# An antibody interface on an RNase III domain

An arginine at the end of a helix, within reach of both antibody chains, marks this site on the RNase III domain of ribonuclease 3 from *Leuconostoc mesenteroides* subsp. *mesenteroides*.

Target sequence: KSYILKKFNISFNDESLLTEALTQRNYLNEHPDEKGRDYQRLEFLGDSVMQMIVAEYLFKRYPDWHEGQLTEMRIAMVQTRSFAHFSRMVHLNEGIRLGKGEEMSGARDRDSLLEDIWEAFIGALYLDQG

Starting antibody Fv: VH: QVQLQESGAGLVKPSETLSLTCGVAGGLSGIFVASWIRQPPGKGLEWIGEIVNGVGANYNPSLKSRVTISVDTSKSQFSLKLSSVTAADTAVYYCARNPPDLIFLGAPAYWGQGTLVTVSS VL: DIQMTQSPSILSASVGDRVTITCRASQSDIFSVAWYQQKPGKAPTLVIYDADTLQSGVPSRFSGTESGTEFTLTISSLQPDDFATYYCQQDYPGQITFGQGTKLEIK

Backbone model:
Amino acid sequence: KSYILKKFNISFNDESLLTEALTQRNYLNEHPDEKGRDYQRLEFLGDSVMQMIVAEYLFKRYPDWHEGQLTEMRIAMVQTRSFAHFSRMVHLNEGIRLGKGEEMSGARDRDSLLEDIWEAFIGALYLDQG
Amino acid sequence: QVQLQESGAGLVKPSETLSLTCGVAGGLSGIFVASWIRQPPGKGLEWIGEIVNGVGANYNPSLKSRVTISVDTSKSQFSLKLSSVTAADTAVYYCARNPPDLIFLGAPAYWGQGTLVTVSS
Amino acid sequence: DIQMTQSPSILSASVGDRVTITCRASQSDIFSVAWYQQKPGKAPTLVIYDADTLQSGVPSRFSGTESGTEFTLTISSLQPDDFATYYCQQDYPGQITFGQGTKLEIK
């Protein structure tokens, strides 16, 4: 398993955290009698968690690089489609609860959404497991 | 689709510099990880080094003093220079890169066909 | 010394056999392991990355496992196309190293 995925057990103790991480705001707008939150607060937390995990990875992987090089690589890693790829590897795209408009526009396979979902997923795992 | 092609002199004299270029069909833009790997005839694979465009390079410690990898994005190429060659540097040389969206998975997935470089008088 | 020790060096097997090739990392702080297949006169092709993830287009009879510093490539039912040389590769801080290779030959 990749270094990043080894930080977490991919099994949730609180499944409601996973459901929240996979729920788009427009889905909830279309289902007004369902209680819950969309993924955005978990994404906020997950962004910080991913920055730390990536920084630790780079610190160890490139021991001879200067801080500037590590910073450049960290920026590149958080801006690439790598997180979208990770979402697909773990099959997160299949579980996203989308509004009808977003489903019809192809959002389930859109890299920008899958990157956000990855971070929300990581935020949820962090809360579930520490 | 990523396709790679090595080019350069197939014969290099001892003590001179081996110089190869890898052309990348489909272009080179943004951050990528590119590598050079060699294989002496009848022997195993030896990693020479890698470069992350715009960030830095890492080299095999046994070759580090003699090797330089560089990128020319305007020509969609990256290059290998290996100085002070001897007969021990005779090998098939491969260029390779990681998938564009899998930079930190650490595994070159796209390889050139390889080019034999012989070091001989 | 940072190395991947690959065994066996030569493996003779028949079509239909289950075969296992092993690599042992000399250090425990490796980031990932990959497996490559190479046929004579051709460039290596990626089979497994991240120790156990199949590369796209690779048959499901190939699998990888990891336990501590020991990594395996298994072919569950050997096919004629699988006779080749196999290399493991580790991603270690500051460098990449390959195992010395395993030649898988027809018995």

All structures and outcomes here are computed predictions, untested by experiment. Numbering runs sequentially along each chain, with antibody residues labelled VH or VL and target residues unlabelled. Each design is built on and compared with the reference, the best design so far.

Initially, Arg61 forms salt bridges with VH Glu50 and VL Asp91, while VH Phe104 lies among Ile4, Tyr57, Met77, Ser82 and Phe86.

## The VH loops and the Arg61 contact

Carrying VH Leu105Tyr in CDR-H3, the antibody is predicted to bind much like the reference. Leucine only grazes Phe86, whereas tyrosine rests against His85 and hydrogen-bonds to it. VH Leu102 loses its own His85 contact, suggesting an exchange with little net gain. The substitution is not kept.

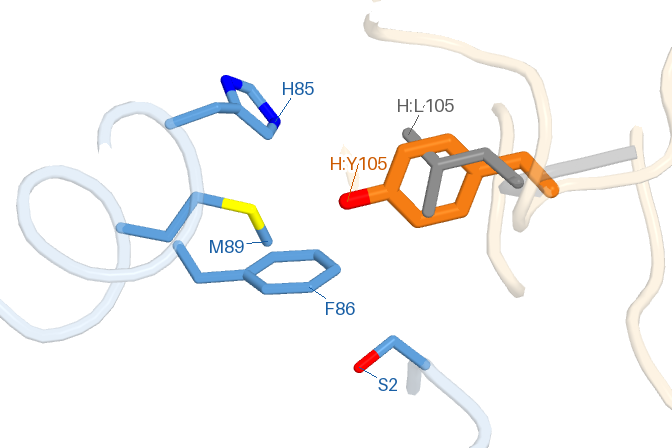
VH Leu105Tyr, with the old side chain gray, the new one orange, and target residues Ser2, His85, Phe86 and Met89 blue. The close-ups each come from a single predicted structure, whose polar contacts are dashed; the text follows the consensus of the predictions, so the two can differ.

It would seem that VH Val55Tyr in CDR-H2 with VL Asp52Trp in CDR-L2 leaves predicted affinity about where it was. The tyrosine keeps the backbone hydrogen bond to Gln69 and reaches Glu72 and Met73, while the tryptophan leans on Lys1. Losses elsewhere, including VH Asn58's hydrogen bond to Trp65, may offset these gains. Neither is retained.

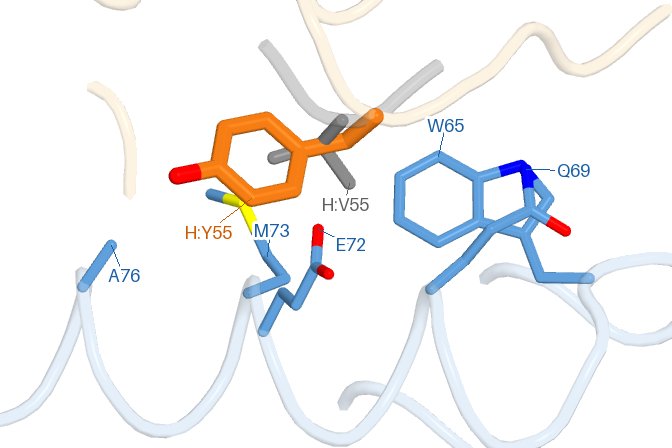
VH Val55Tyr beside Trp65, Gln69, Glu72 and Met73.

As far as modelled binding goes, VL Asp91Leu in CDR-L3 is beneficial. Leucine gives up the salt bridge but stays against Arg61, and VH Phe104 gains contact with Val54 and Phe83. A branched hydrocarbon plausibly fits along the arginine without the cost of stripping water from a carboxylate. This design becomes the reference.

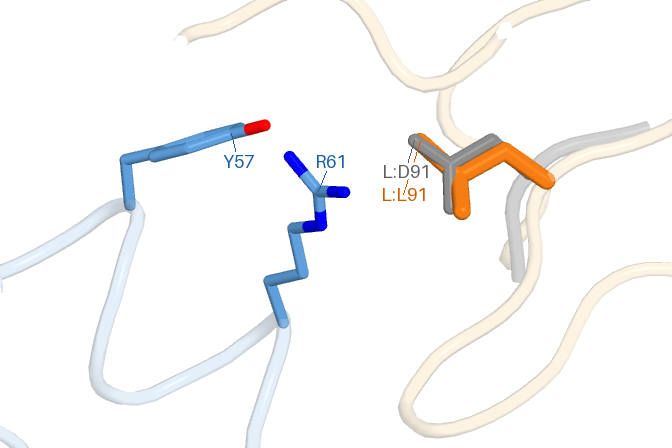
VL Asp91Leu beside Tyr57 and Arg61.

For predicted binding, VH Ala57Thr in CDR-H2 with VH Leu102Asp in CDR-H3 is roughly neutral. Threonine preserves the hydrogen bond to Trp65, which uses the backbone. Aspartate only skims Ser82, His85 and Phe86, but neighbouring VH Asp101 takes up contact with His85, perhaps compensating for the lost leucine. The reference stands.

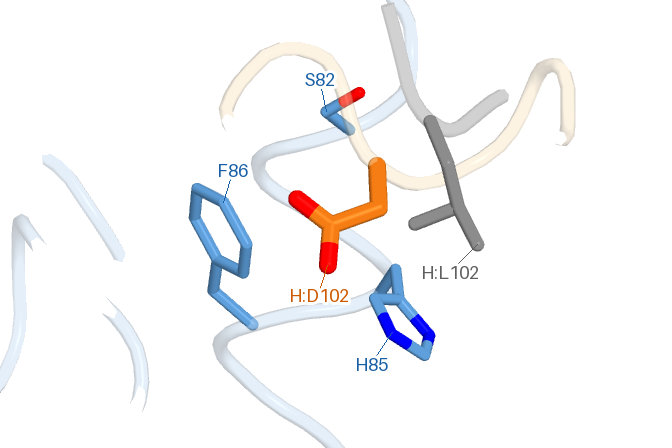
VH Leu102Asp near Ser82, His85 and Phe86.

With VH Val55Ile, the computed binding verdict is steady. The longer side chain adds Met73 to existing contacts with Trp65, Gln69 and Glu72. VH Asn58 meanwhile loses its Tyr62 contact and Trp65 hydrogen bond, which may cancel the gain. Valine stays.

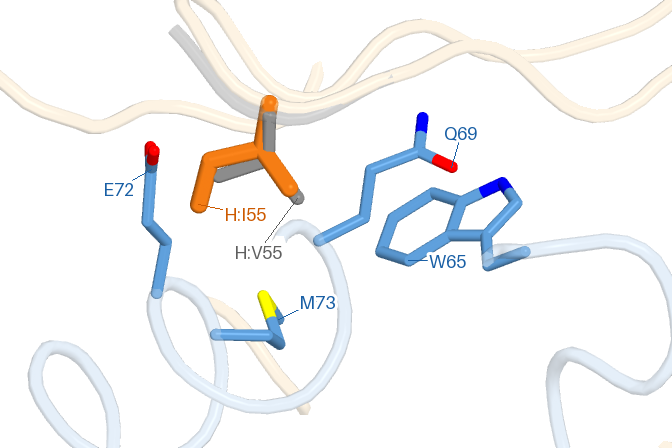
VH Val55Ile among Trp65, Gln69, Glu72 and Met73.

## The methionine surface and its surroundings

When VH Val33Ile in CDR-H1 and VH Ile103Leu in CDR-H3 are modelled together, the complex is stabilized. VH residue 33, previously without lasting contact, now brushes Arg61, Tyr62 and Met73. VH residue 103 shifts from Met73 and Met77 to Ala76, Met77 and Thr80, and its backbone hydrogen-bonds to Arg61. A closer fit to this largely nonpolar surface is plausible, though neither substitution can be credited alone. Both enter the reference.

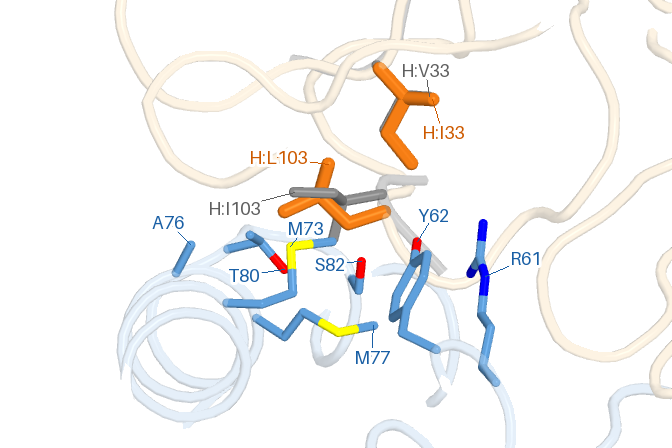
VH Ile103Leu and VH Val33Ile with Arg61, Tyr62, Met73, Ala76, Met77 and Thr80.

Carrying VL Phe31Leu in CDR-L1 and VL Asp52Ser, the antibody is expected to bind about as well as the reference. Leucine holds Lys60 and Arg61 but lacks the ring's contacts with Tyr3 and Tyr57, and serine drops the hydrogen bond to the Lys1 backbone. A regained salt bridge between VH Glu50 and Arg61 may compensate. This pair is set aside.

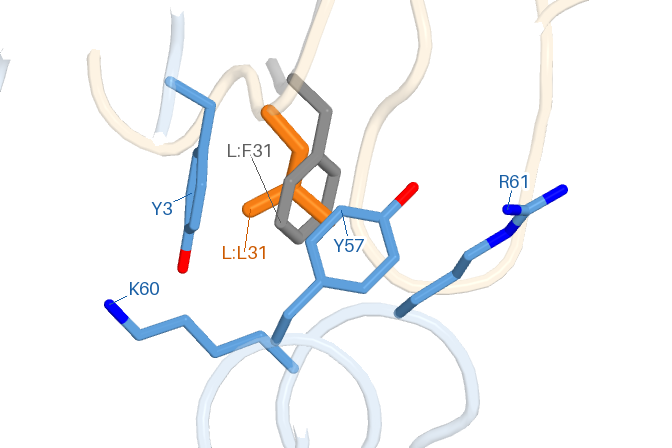
VL Phe31Leu beside Tyr3, Tyr57, Lys60 and Arg61.

VH Ala57Thr with VH Pro100Lys in CDR-H3 appears to leave predicted affinity essentially unchanged. The backbone bond to Trp65 again survives, and neither proline nor lysine engages the target consistently, so the added charge seems to lack a partner. Neither substitution is carried forward.

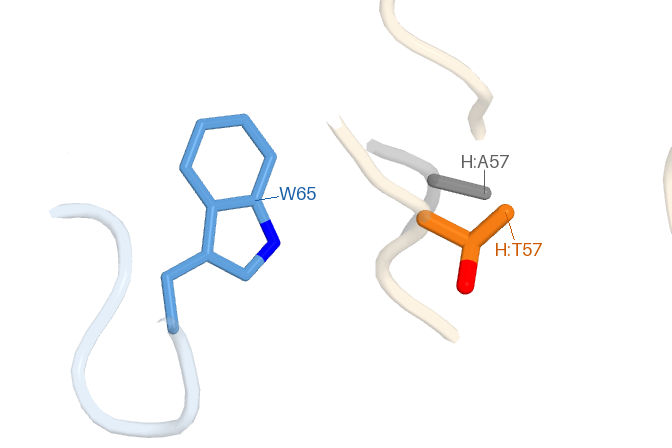
VH Ala57Thr beside Trp65.

## Around the Tyr62 loop

As far as predicted binding goes, VH Asn58Gln in CDR-H2 with VL Phe31Leu is beneficial. Glutamine, longer by a methylene, stays against Tyr62 and trades the Trp65 hydrogen bond for one to the Arg61 backbone. Leucine gives up Tyr57 but retains Tyr3, Lys60 and Arg61. VH Glu50 also gains a salt bridge to Arg61 and a hydrogen bond to Tyr62, suggesting better seating around this loop. The pair joins the reference.

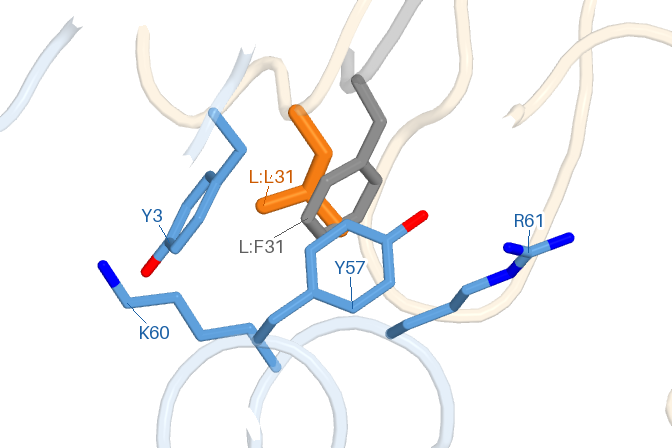
VL Phe31Leu with Tyr3, Tyr57, Lys60 and Arg61.

For computed binding, VH Gln58Lys with VH Leu102Tyr is about neutral. Lysine replaces the bond to the Arg61 backbone with a salt bridge to Asp64. Tyrosine leaves His85 for Phe86 and makes a backbone hydrogen bond to Ser82. These look like even trades, and the reference is unchanged.

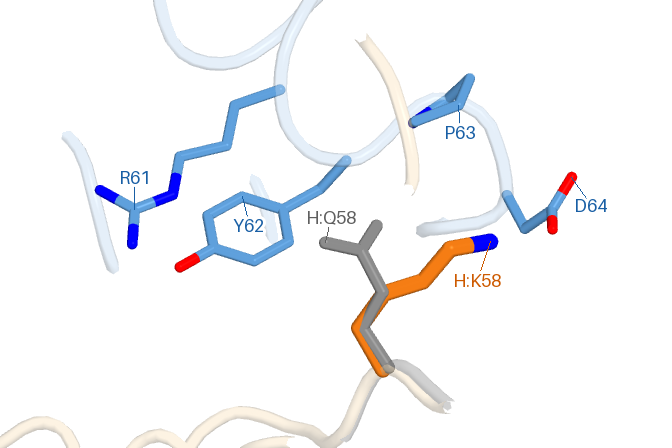
VH Gln58Lys beside Arg61, Tyr62, Pro63 and Asp64.

With VH Gly56Tyr and VH Gln58Ile, both in CDR-H2, the predicted binding verdict is far worse. Tyrosine meets Trp65 and Gln69 and hydrogen-bonds to Glu72, but VH Val55 loses its hold on Trp65 and Gln69, including its backbone bond. Isoleucine keeps Tyr62 without bonding to Arg61. Replacing glycine with a bulky ring may distort the loop, although the substitutions are not separated. Both are discarded.

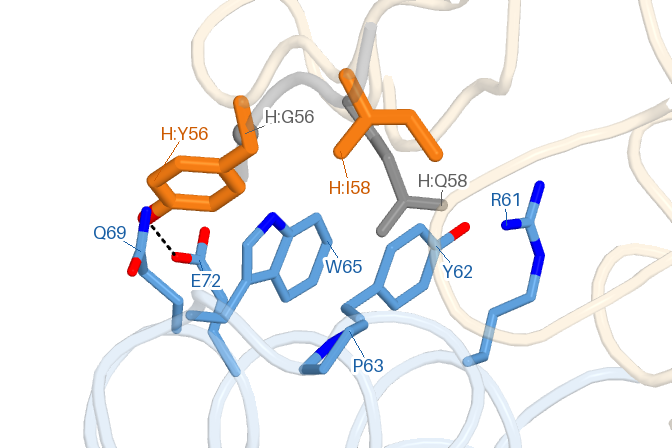
VH Gln58Ile and VH Gly56Tyr with Arg61, Tyr62, Trp65, Gln69 and Glu72.

## The VL face and CDR-H2

When the reversion VL Leu91Asp is modelled, the complex is destabilized. Leucine lies against Tyr57 and Arg61, whereas aspartate hydrogen-bonds to the former and restores the salt bridge with the latter. As in the forward substitution, these polar bonds apparently do not repay the cost of desolvating a charge. Leucine remains.

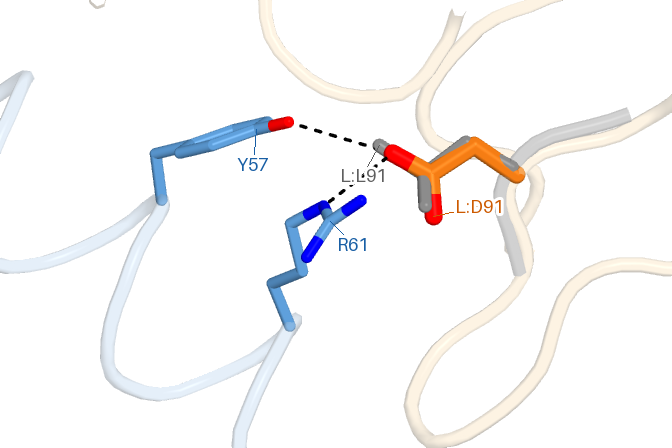
VL Leu91Asp beside Tyr57 and Arg61.

Carrying VL Asp52Gln and VL Leu91Met, the antibody is predicted to bind worse than the reference. Glutamine preserves the bond to the Lys1 backbone, and methionine still meets Tyr57 and Arg61, so the local contacts do not explain the decline. Methionine's flexibility, or VH Leu103 losing Met73 and Met77, may contribute. Neither is adopted.

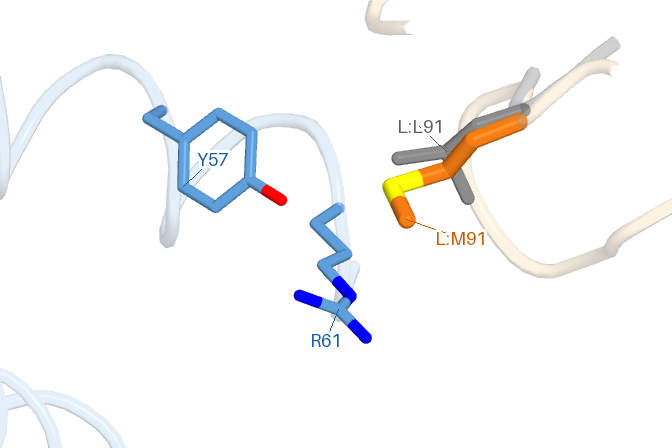
VL Leu91Met beside Tyr57 and Arg61.

It would seem that VH Val55Ile with VH Gln58Leu leaves modelled affinity near its previous level. Isoleucine again adds Met73, while leucine keeps Tyr62 and forfeits the bond to the Arg61 backbone. That bond therefore looks dispensable in this setting. The reference stays as it is.

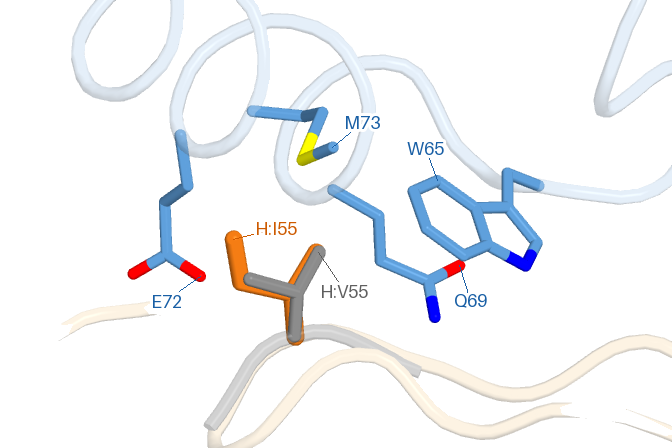
VH Val55Ile with Trp65, Gln69, Glu72 and Met73.

As far as expected binding goes, the reversion VL Leu31Phe is detrimental. The ring regains Tyr57, but VH Gln58 shifts from the Arg61 backbone toward Pro63 and Asp64, and VL Asp50 no longer rests against Lys1. The larger side chain may alter how the antibody sits. This single substitution supports leucine in the present background, and leucine is kept.

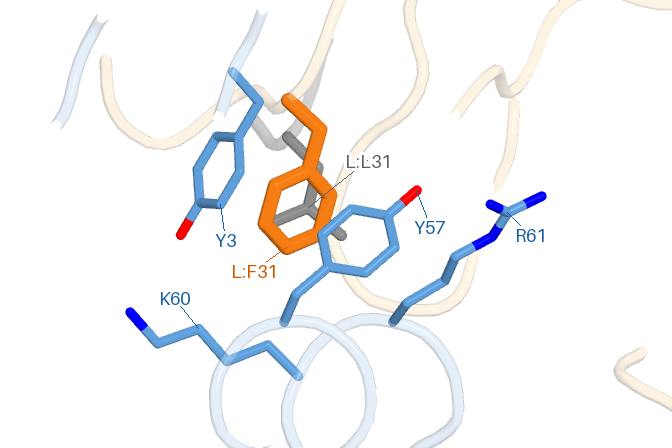
VL Leu31Phe beside Tyr3, Tyr57, Lys60 and Arg61.

## The whole interface

The best design combines VH Val33Ile, VH Asn58Gln, VH Ile103Leu, VL Phe31Leu and VL Asp91Leu. It is predicted to bind far better than the starting antibody, and its interface is modelled with confidence.

Final sequence: VH: QVQLQESGAGLVKPSETLSLTCGVAGGLSGIFIASWIRQPPGKGLEWIGEIVNGVGAQYNPSLKSRVTISVDTSKSQFSLKLSSVTAADTAVYYCARNPPDLLFLGAPAYWGQGTLVTVSS VL: DIQMTQSPSILSASVGDRVTITCRASQSDILSVAWYQQKPGKAPTLVIYDADTLQSGVPSRFSGTESGTEFTLTISSLQPDDFATYYCQQLYPGQITFGQGTKLEIK

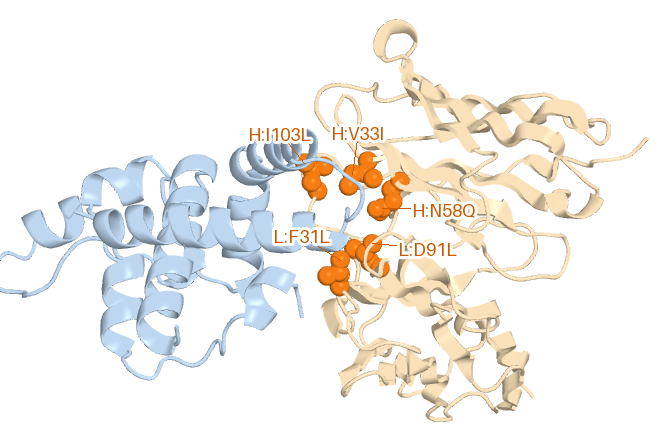
The final complex, with the target pale blue, the antibody pale orange, and side chains that differ from the start as orange spheres.

The predictions favor surrounding Arg61 with leucines at VL 31 and VL 91, the choices best supported by single substitutions, while VH Glu50 supplies the countercharge. On the Met73 and Met77 surface they favor the aliphatic pair VH Ile33 and VH Leu103. VH Phe104, never varied, provides a broad aromatic contact nearby.

Along Tyr62, Trp65 and Gln69, the favored design relies on backbone hydrogen bonds from VH Val55 and VH Ala57, with glycine between them. Glutamine suits VH 58, although designs containing lysine or leucine there fare similarly. Extra bulk at VH 55, 102 or 105 brings no predicted gain in the designs examined.

The predictions disfavor aspartate at VL 91, phenylalanine at VL 31 in the final background, VL Gln52 paired with VL Met91, and especially VH Tyr56 paired with VH Ile58. Overall, they favor well-fitted nonpolar side chains and preserved CDR-H2 backbone bonds over an additional ring or salt bridge.